# Fitting a minibinder to a strand edge and a charged helix

This site on UTP--glucose-1-phosphate uridylyltransferase poses a mixed chemical problem. A strand edge offers backbone hydrogen bonds, nonpolar side chains lie beside it, and a neighboring helix bristles with lysine and arginine. A binder has to cover the greasy parts without stranding polar groups away from water.

The target sequence: MAAINTKVKKAVIPVAGLGTRMLPATKAIPKEMLPLVDKPLIQYVVNECIAAGITEIVLVTHSSKNSIENHFDTSFELEAMLEKRVKRQLLDEVQSICPPHVTIMQVRQGLAKGLGHAVLCAHPVVGDEPVAVILPDVILDEYESDLSQDNLAEMIRRFDETGHSQIMVEPVADVTAYGVVDCKGVELAPGESVPMVGVVEKPKADVAPSNLAIVGRYVLSADIWPLLAKTPPGAGDEIQLTDAIDMLIEKETVEAYHMKGKSHDCGNKLGYMQAFVEYGIRHNTLGTEFKAWLEEEMGIKK

The starting minibinder, 75 residues long: STVYVEGRVLEIEYMKDPEEYEGEYTDDDLVIVDILSEDLIITVIKKAGETKGIFVGNDVVLEYANGKTKVTLKQ

Backbone model:
């Protein structure tokens, strides 16, 4: 391996448009712009990328509207204005935290065809290079791990050392909601990675190959691009990233990487509420007062 | 390595909304450049001064290398 010393420098972050609703308040705000204490979710994810050594960030969006309306009314004009404002705000929020050596681009597709398609849409600006893929509704807890050494950063280093794509996983109680990896029954401790032989999307509990679910962090070799391009639509007429990863496994070693620390699923209401409380009580300037208030309200203080 | 993408400029807008910005724009202010390439809209951020001579409707080449973008008129 004397000829290749390639660091993964590019990240693809698929983001939701205006039509995505996770909370009652998100009707006019994409969920990635919701604050977690004092920063929007997208800033936490971009900070994670920067800490891991990423220098080129590609945001992939799509029109959430697939309606063809012949109405000439103010609701269509308002939606168009809001879409432009959201694009501008998202780019401003991300640009504001980027050091000079980090660049942001956005790619907008007109049709949502799944995560695999969103990643493929970034190919013209990424080129035939390895790429990190980061789902922005999952936050890796920065108080439980070191963003510069663990998780994404470690996956990138391991890819540089081995040439093996890295797929982040964590144990879950309900395998039926996730893509679940098959590692031939090999146990993984946090920070370890092992070859995987397949992925099963949303398996029934009694036939799941493991309890290890994909966490929305991927470091993928450049060979993923032609595989994504030929991945047929699956359920819901969507192109799944996991289907392309299954094809990659047939051609080369792909490893499952066990996450260090803790993740927060901010894509659902309870997960977002829990993450907000956990980040609030550990916040460097607000945490002490917030924790004291919370303990008083809960009757925990002795 | 270097990535080249051909397209057509759809829009050039200041990142800060004129209705929310009371100063005068300068060449150091940021603009958002939308480039239509096939069925994708690719958006890059440039200083306004870097877009001189580039207008909506122009055919351009987006060059992307080493964390830097360059938008030039297609020859």
């Amino acid at each position: 391996m004397a000829a290749i010393n390639t660091k993964v420098k590019k990240a693809v972050i698929p983001v939701a448009g205006l039509g995505t609703r996770m909370l009652p308040a998100t009707k006019a705000i994409p969920k990635e712009m919701l604050p977690l204490v004092d920063k929007p979710l997208i800033q936490y994810v971009v900070n994670e990328c920067i800490a891991a050594g990423i220098t080129e960030i590609v945001l992939v969006t799509h029109s959430s509207k697939n309606s063809i309306e012949n109405h000439f009314d103010t609701s269509f004009e308002l939606e168009a204005m809001l879409e432009k404002r959201v694009k501008r705000q998202l780019l401003d929020e991300v640009q504001s935290i980027c050091p000079p050596h980090v660049t942001i681009m956005q790619v907008r597709q007109g049709l949502a065809k799944g995560l695999g398609h969103a990643v493929l849409c970034a190919h013209p600006v990424v080129g035939d290079e390895p790429v990190a893929v980061i789902l922005p509704d999952v936050i890796l807890d920065e108080y439980e791990s070191d963003l510069s050494q663990d998780n994404l950063a470690e996956m990138i280093r391991r890819f540089d050392e081995t040439g093996h794509s890295q797929i982040m996983v964590e144990p879950v109680a309900d395998v039926t909601a996730y893509g679940v990896v098959d590692c031939k029954g090999v146990e993984l401790a946090p920070g370890e990675s092992v070859p995987m032989v397949g992925v099963v999307e949303k398996p029934k509990a009694d036939v799941a190959p493991s309890n290890l679910a994909i966490v929305g962090r991927y470091v993928l070799s450049a060979d993923i691009w032609p595989l994504l391009a030929k991945t047929p639509p699956g359920a819901g007429d969507e192109i799944q990233l996991t289907d392309a990863i299954d094809m990659l496994i047939e051609k080369e070693t792909v490893e499952a990487y066990h996450m260090k620390g803790k993740s927060h699923d901010c894509g659902n209401k309870l997960g977002y509420m829990q993450a907000f409380v956990e980040y609030g009580i550990r916040h460097n300037t607000l945490g002490t007062e917030f924790k004291a208030w919370l303990e008083e309200e809960m009757g925990i203080k002795k | 390595s270097t990535v080249y993408v051909e397209g057509r400029v759809l829009e050039i807008e200041y990142m800060k909304d004129p209705e929310e910005y009371e100063g005068e724009y300068t060449d150091d202010d940021l603009v958002i450049v939308d480039i239509l390439s096939e069925d994708l809209i690719i958006t890059v951020i440039k200083k306004a001064g870097e877009t001189k001579g580039i207008f909506v409707g122009n055919d351009v080449v987006l060059e992307y290398a080493n964390g830097k973008t360059k938008v030039t008129l297609k020859q």

All structures here are models, and every binding outcome is predicted from them rather than measured.

At the start, the binder's third strand pairs with target Gln106 and Arg108. Each step makes mutations in the template, the best binder so far, and is compared with it.

## 1. E13L/S37H

Binder Glu13, on the first strand, forms salt bridges with target Lys84 and Arg88, while Ser37, on the second, has no lasting partner. According to the prediction, this variant binds better than the template, and it takes over that role.

Leu13 now rests against target Lys84, and His37 against target Pro124. The added packing may outweigh the lost salt bridges, though neither mutation can be credited alone.

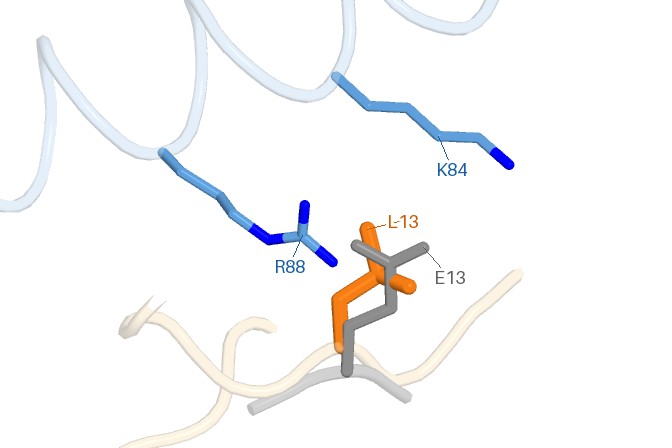
E13L beside target Lys84 and Arg88, with the old side chain gray, the new one orange and target residues blue. Throughout, dashed lines are the polar contacts of just the one model drawn; only those that persist from model to model count as bonds in the text.

## 2. P18W/E19D/I32Q

In a binder loop, Pro18 grazes target Arg88 and Glu19 pairs with target Arg85. Second-strand Ile32 lies against target Lys87 and Leu91. The variant's modeled interaction loses a great deal of strength against the template.

Neither new loop residue holds a contact. Gln32 reaches target Arg88 and Leu91, but its amide is probably a poor neighbor for leucine.

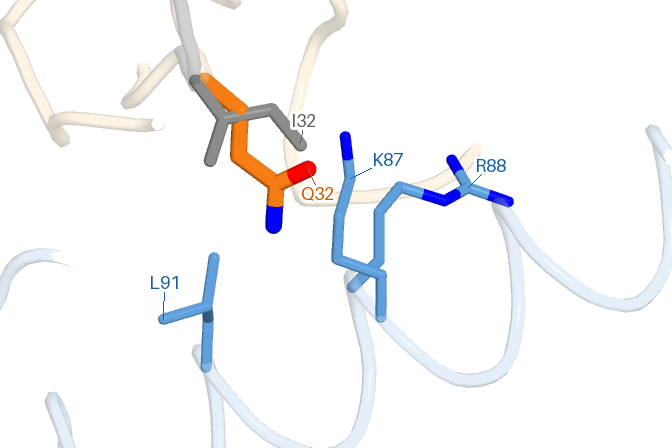
I32Q with target Lys87, Arg88 and Leu91.

## 3. D17E/I45T

Binder loop residue Asp17 pairs with target Arg85, and third-strand Ile45 leans on target Gln95. When D17E/I45T is introduced into the template, predicted binding declines.

Glu17 switches its salt bridge to target Arg88, Thr45 only skims target Gln95, and binder Ile32 trades target Lys87 and Leu91 for Arg88. Thinner packing along the helix may be the cost.

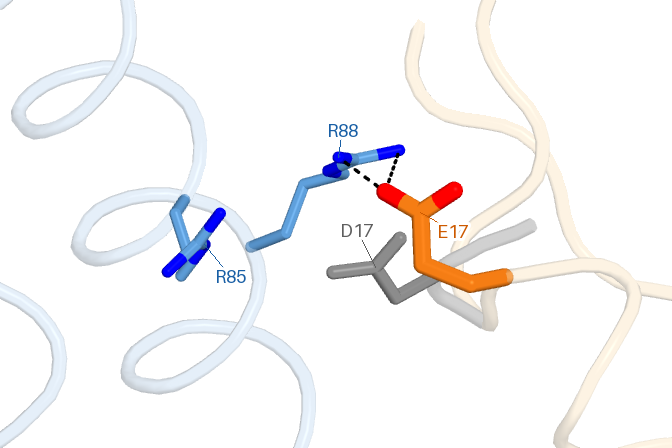
D17E with target Arg85 and Arg88.

## 4. L30I/D34N/L62P

On the binder's second strand, Leu30 brushes target Gln95 and Asp34 pairs with target Lys87. Fourth-strand Leu62 just reaches target Met105. The prediction has this variant binding far worse than the template.

None of the new residues keeps a stable contact. Asparagine lacks the charge for a salt bridge, and proline, unable to donate a backbone hydrogen bond, may disturb the binder's sheet.

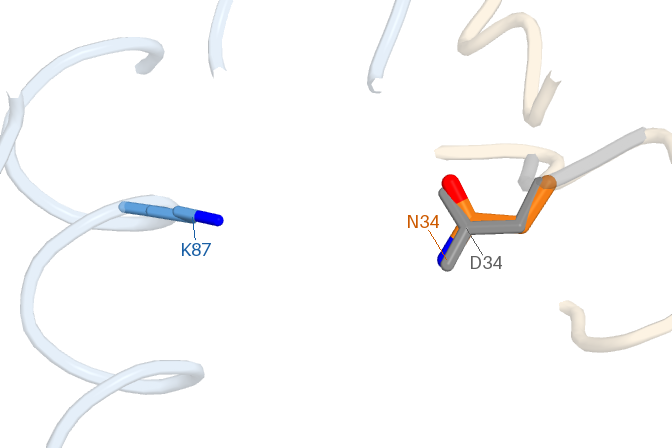
D34N with target Lys87.

## 5. S1T/M15R/D34E/T43K

Binder Ser1 hydrogen-bonds to target Glu129, and loop residue Met15 covers target Leu91 and Asp92. Binder Asp34 pairs with target Lys87, while Thr43 bonds backbone to backbone with target Gln106. The computed interaction is far weaker than the template's.

The variant has no reliable placement, so contacts cannot explain the result. Plausibly, Arg15 and Lys43 bring positive charge too near an already positive helix.

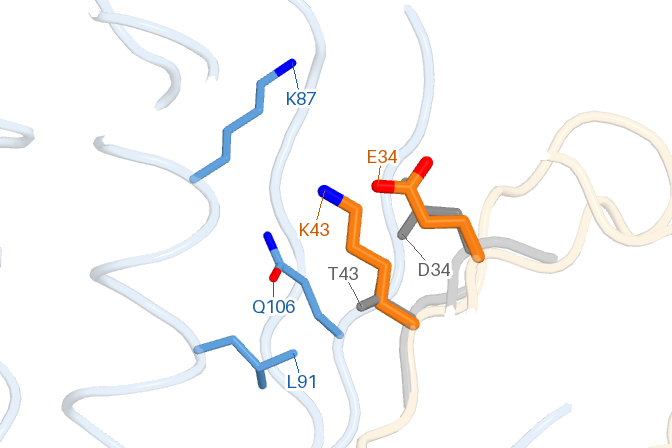
T43K and D34E with target Lys87, Leu91 and Gln106.

## 6. L13E/Y64I/T69L

Binder Leu13 rests on target Lys84. Fourth-strand Tyr64 hydrogen-bonds to target Glu56 and lies against Thr103 and Met105, which the binder's fifth-strand Thr69 only skims. With these mutations, predicted binding improves, giving a new template.

Glu13 pairs with target Arg88, Ile64 spans target Met105 and Val125, and Leu69 covers target Thr103 and Met105. Target Glu56 gains a bond to the backbone of binder Asn66. Better nonpolar coverage may contribute, but the effects cannot be separated.

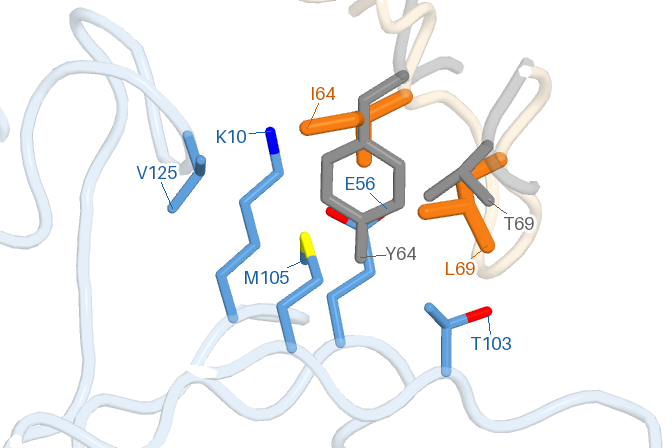
Y64I and T69L with target Lys10, Glu56, Thr103, Met105 and Val125.

## 7. V5D/D39P/G67P

Binder Val5, on the first strand, meets target Val125. In the binder's loops, Asp39 grazes target Arg108, and the Gly67 backbone bonds to target Glu56 and Thr103. According to the prediction, the variant binds far worse than the template.

The binder shifts position, with Asp5 and Pro67 disengaged and Pro39 still grazing target Arg108. A charge facing valine is probably unfavorable, and the prolines may distort their loops.

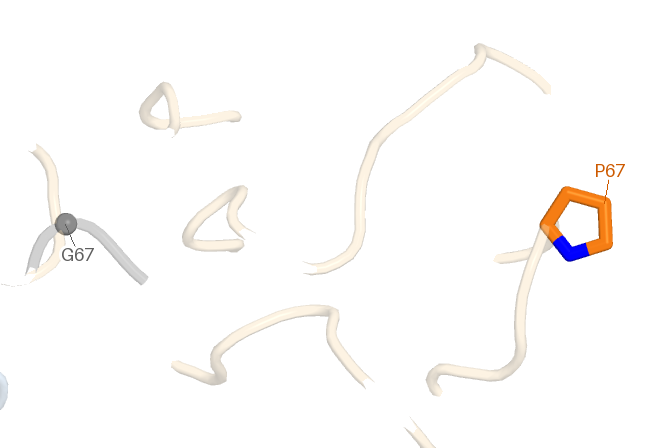
G67P, with the old binder laid onto the new pose and no target residue near enough to draw.

## 8. V3W/D39H/T43Y/K68Y

Binder Val3 sits against target Val125, and Thr43 pairs with the backbone of target Gln106. Binder Asp39 and Lys68 lightly touch target Arg108 and Thr103, respectively. The modeled interaction loses much of the template's strength.

No dependable bound arrangement emerges, leaving the cause uncertain. Large rings at binder positions 3 and 43 may not fit where small side chains sat.

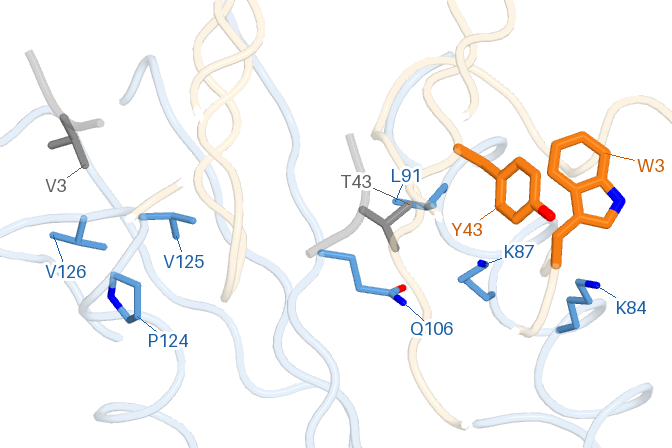
V3W and T43Y, laid onto the earlier design's pose, with target residues including Lys87, Leu91, Gln106 and Val125.

## 9. E11D/E13L/T43S/L69T

Binder Glu11 and Glu13 form salt bridges with target Lys84 and Arg88, respectively. Binder Thr43 pairs with target Gln106, and Leu69 covers target Thr103 and Met105. When these mutations enter the template, predicted binding improves, and all are carried forward.

Asp11 keeps the salt bridge, Ser43 keeps the backbone bond, Leu13 meets target Lys84, and Thr69 touches target Met105. Target Arg88 now engages binder Asp17 and the backbone of binder Tyr14, which may help. Positions 13 and 69 have each changed in both directions within improved variants, so neither shows a clear preference.

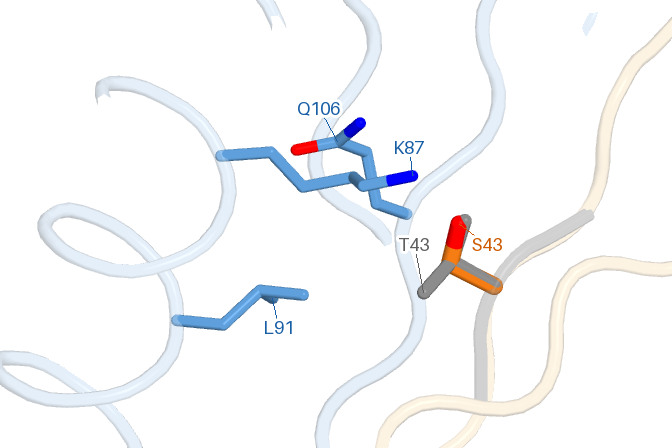
T43S with target Lys87, Leu91 and Gln106.

## 10. M15W/D17K/S43W/A65R

Binder Met15 covers target Leu91 and Asp92, Asp17 pairs with target Arg88, Ser43 bonds to target Gln106, and Ala65 brushes target Glu56. The prediction puts this variant's binding far below the template's.

Trp15 lies on target Arg88 and Asp92. Trp43 keeps the backbone bond and presses on target Glu83, Lys87 and Gln106, while Arg65 stays marginal. Lys17 loses contact, probably repelled by target Arg88, and the tryptophans may crowd the interface.

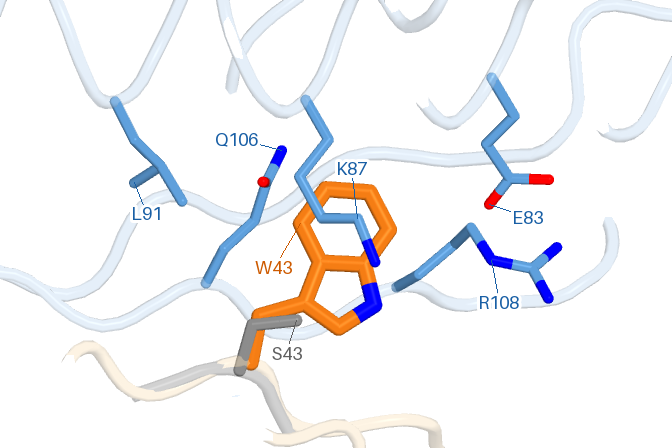
S43W with target Glu83, Lys87, Leu91, Gln106 and Arg108.

## 11. S1K/K68L

Binder Ser1 makes a backbone hydrogen bond with target Glu129, and fifth-strand Lys68 skims target Thr103. The variant's modeled interaction roughly keeps the strength of the template, which stays in place.

Lys1 rests against target Glu129, and Leu68 only brushes target Pro100 and Thr103. Both positions seem peripheral enough to tolerate change.

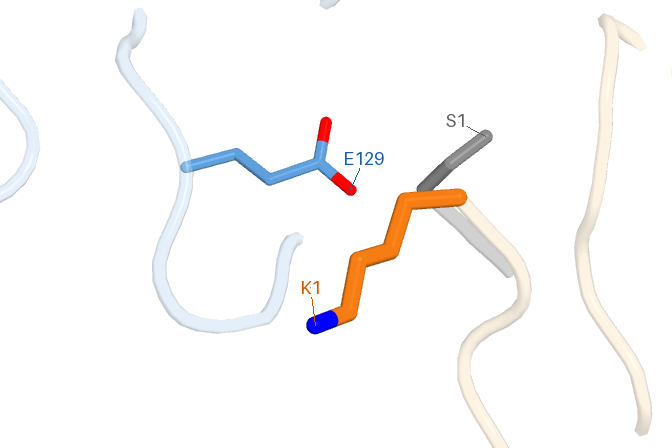
S1K with target Glu129.

## 12. M15L/D17S/E19D

Along one binder loop, Met15 covers target Leu91 and Asp92, Asp17 pairs with target Arg88, and Glu19 grazes target Arg85. With these mutations, predicted binding holds about steady, and the template is retained.

Leu15 preserves the packing, reaches target Gln95 and makes a backbone bond to target Arg88. Ser17 touches that arginine without a salt bridge, and Asp19 has no stable partner. The added contacts, including a salt bridge from binder Lys16 to target Asp92, may offset the loss.

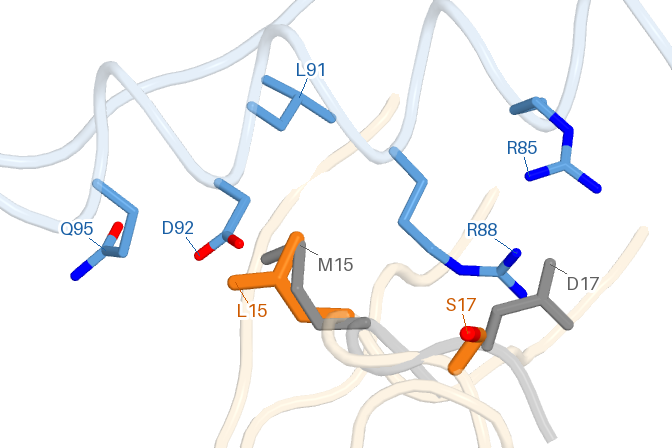
M15L and D17S with target Arg85, Arg88, Leu91, Asp92 and Gln95.

## 13. M15K/E19A/L30Y/D39Y

Binder Met15 lies over target Leu91 and Asp92. The other contacts are faint: binder Glu19 with target Arg85, Leu30 with target Gln95, and Asp39 with target Arg108 and Gln109. According to the prediction, the variant binds far worse than the template.

The model cannot place it with confidence, so any reason is tentative. Adding lysine while removing acidic residues may weaken attraction to this positive surface.

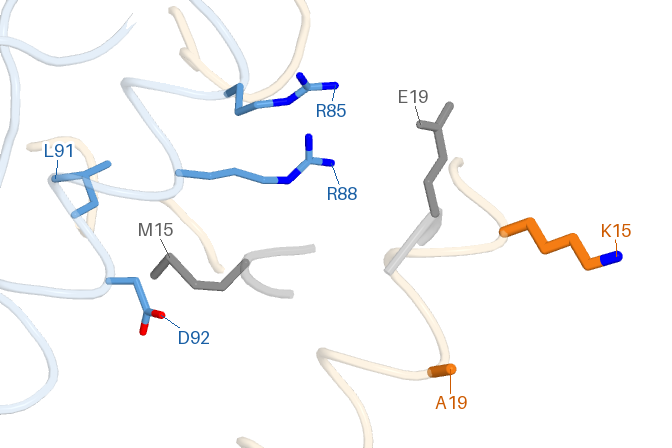
M15K and E19A, laid onto the earlier design's pose, with target Arg85, Arg88, Leu91 and Asp92.

## 14. K16W/D34L

Binder Lys16 has no lasting contact in the template, while Asp34 pairs with target Lys87. The variant's computed interaction loses strength against the template.

Trp16 hardly reaches target Asp92. Leu34 lies against target Lys87 but cannot balance its charge, and binder Asp17 lets go of target Arg88. The missing salt bridges are a likely cause.

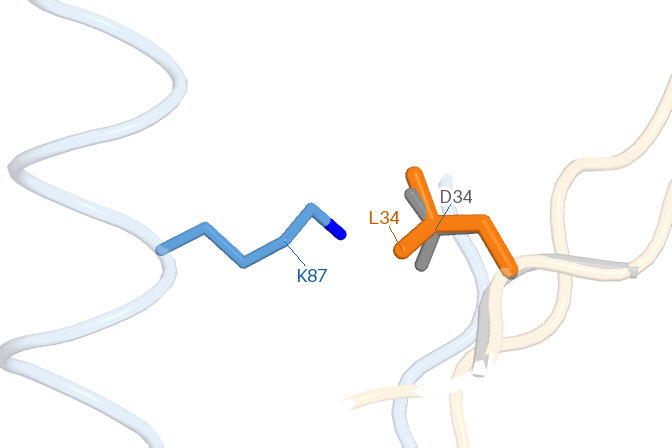
D34L with target Lys87.

## What this target wants

The best design is the template from step 9, predicted to bind far better than the start, from which it differs by E11D/E13L/S37H/T43S/Y64I.

Its sequence: STVYVEGRVLDILYMKDPEEYEGEYTDDDLVIVDILHEDLIISVIKKAGETKGIFVGNDVVLEIANGKTKVTLKQ

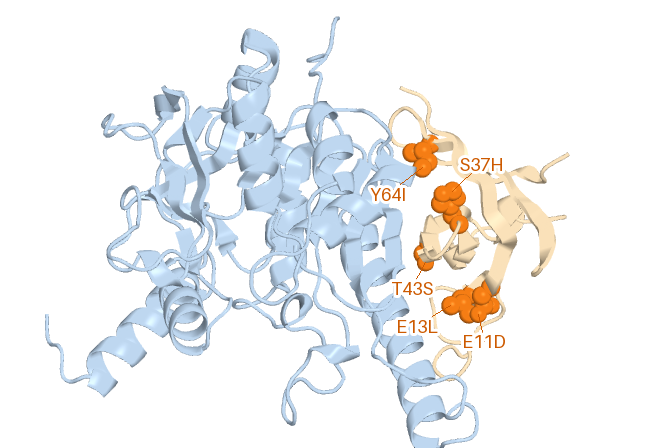
The final complex, with the target pale blue, the binder pale orange and side chains that differ from the start as orange spheres.

The predictions favor a binder that pairs its backbone with target Arg108 and Gln106 through positions 41 and 43, with a small side chain at 43. Around that pairing they favor aliphatic packing: binder Val3, Val5, Leu40, Ile42, Val44 and Ile64 over the target patch containing Met105, Pro124 and Val125, and binder Ile32, Ile45 and methionine or leucine at 15 against target Leu91.

Along the charged helix, the favored design sets acidic residues at binder positions 11, 34 and 17 opposite target Lys84, Lys87 and Arg88, although serine at 17 is tolerated in one combination. Every variant that replaces Asp34 fares worse.

Because the mutations come in groups, the cautions are inferences. The predictions argue against positive charge facing that helix, bulky rings at binder positions 3 and 43, polar replacements at 5, 32 and 45, and proline in the sheet or the contacting loops.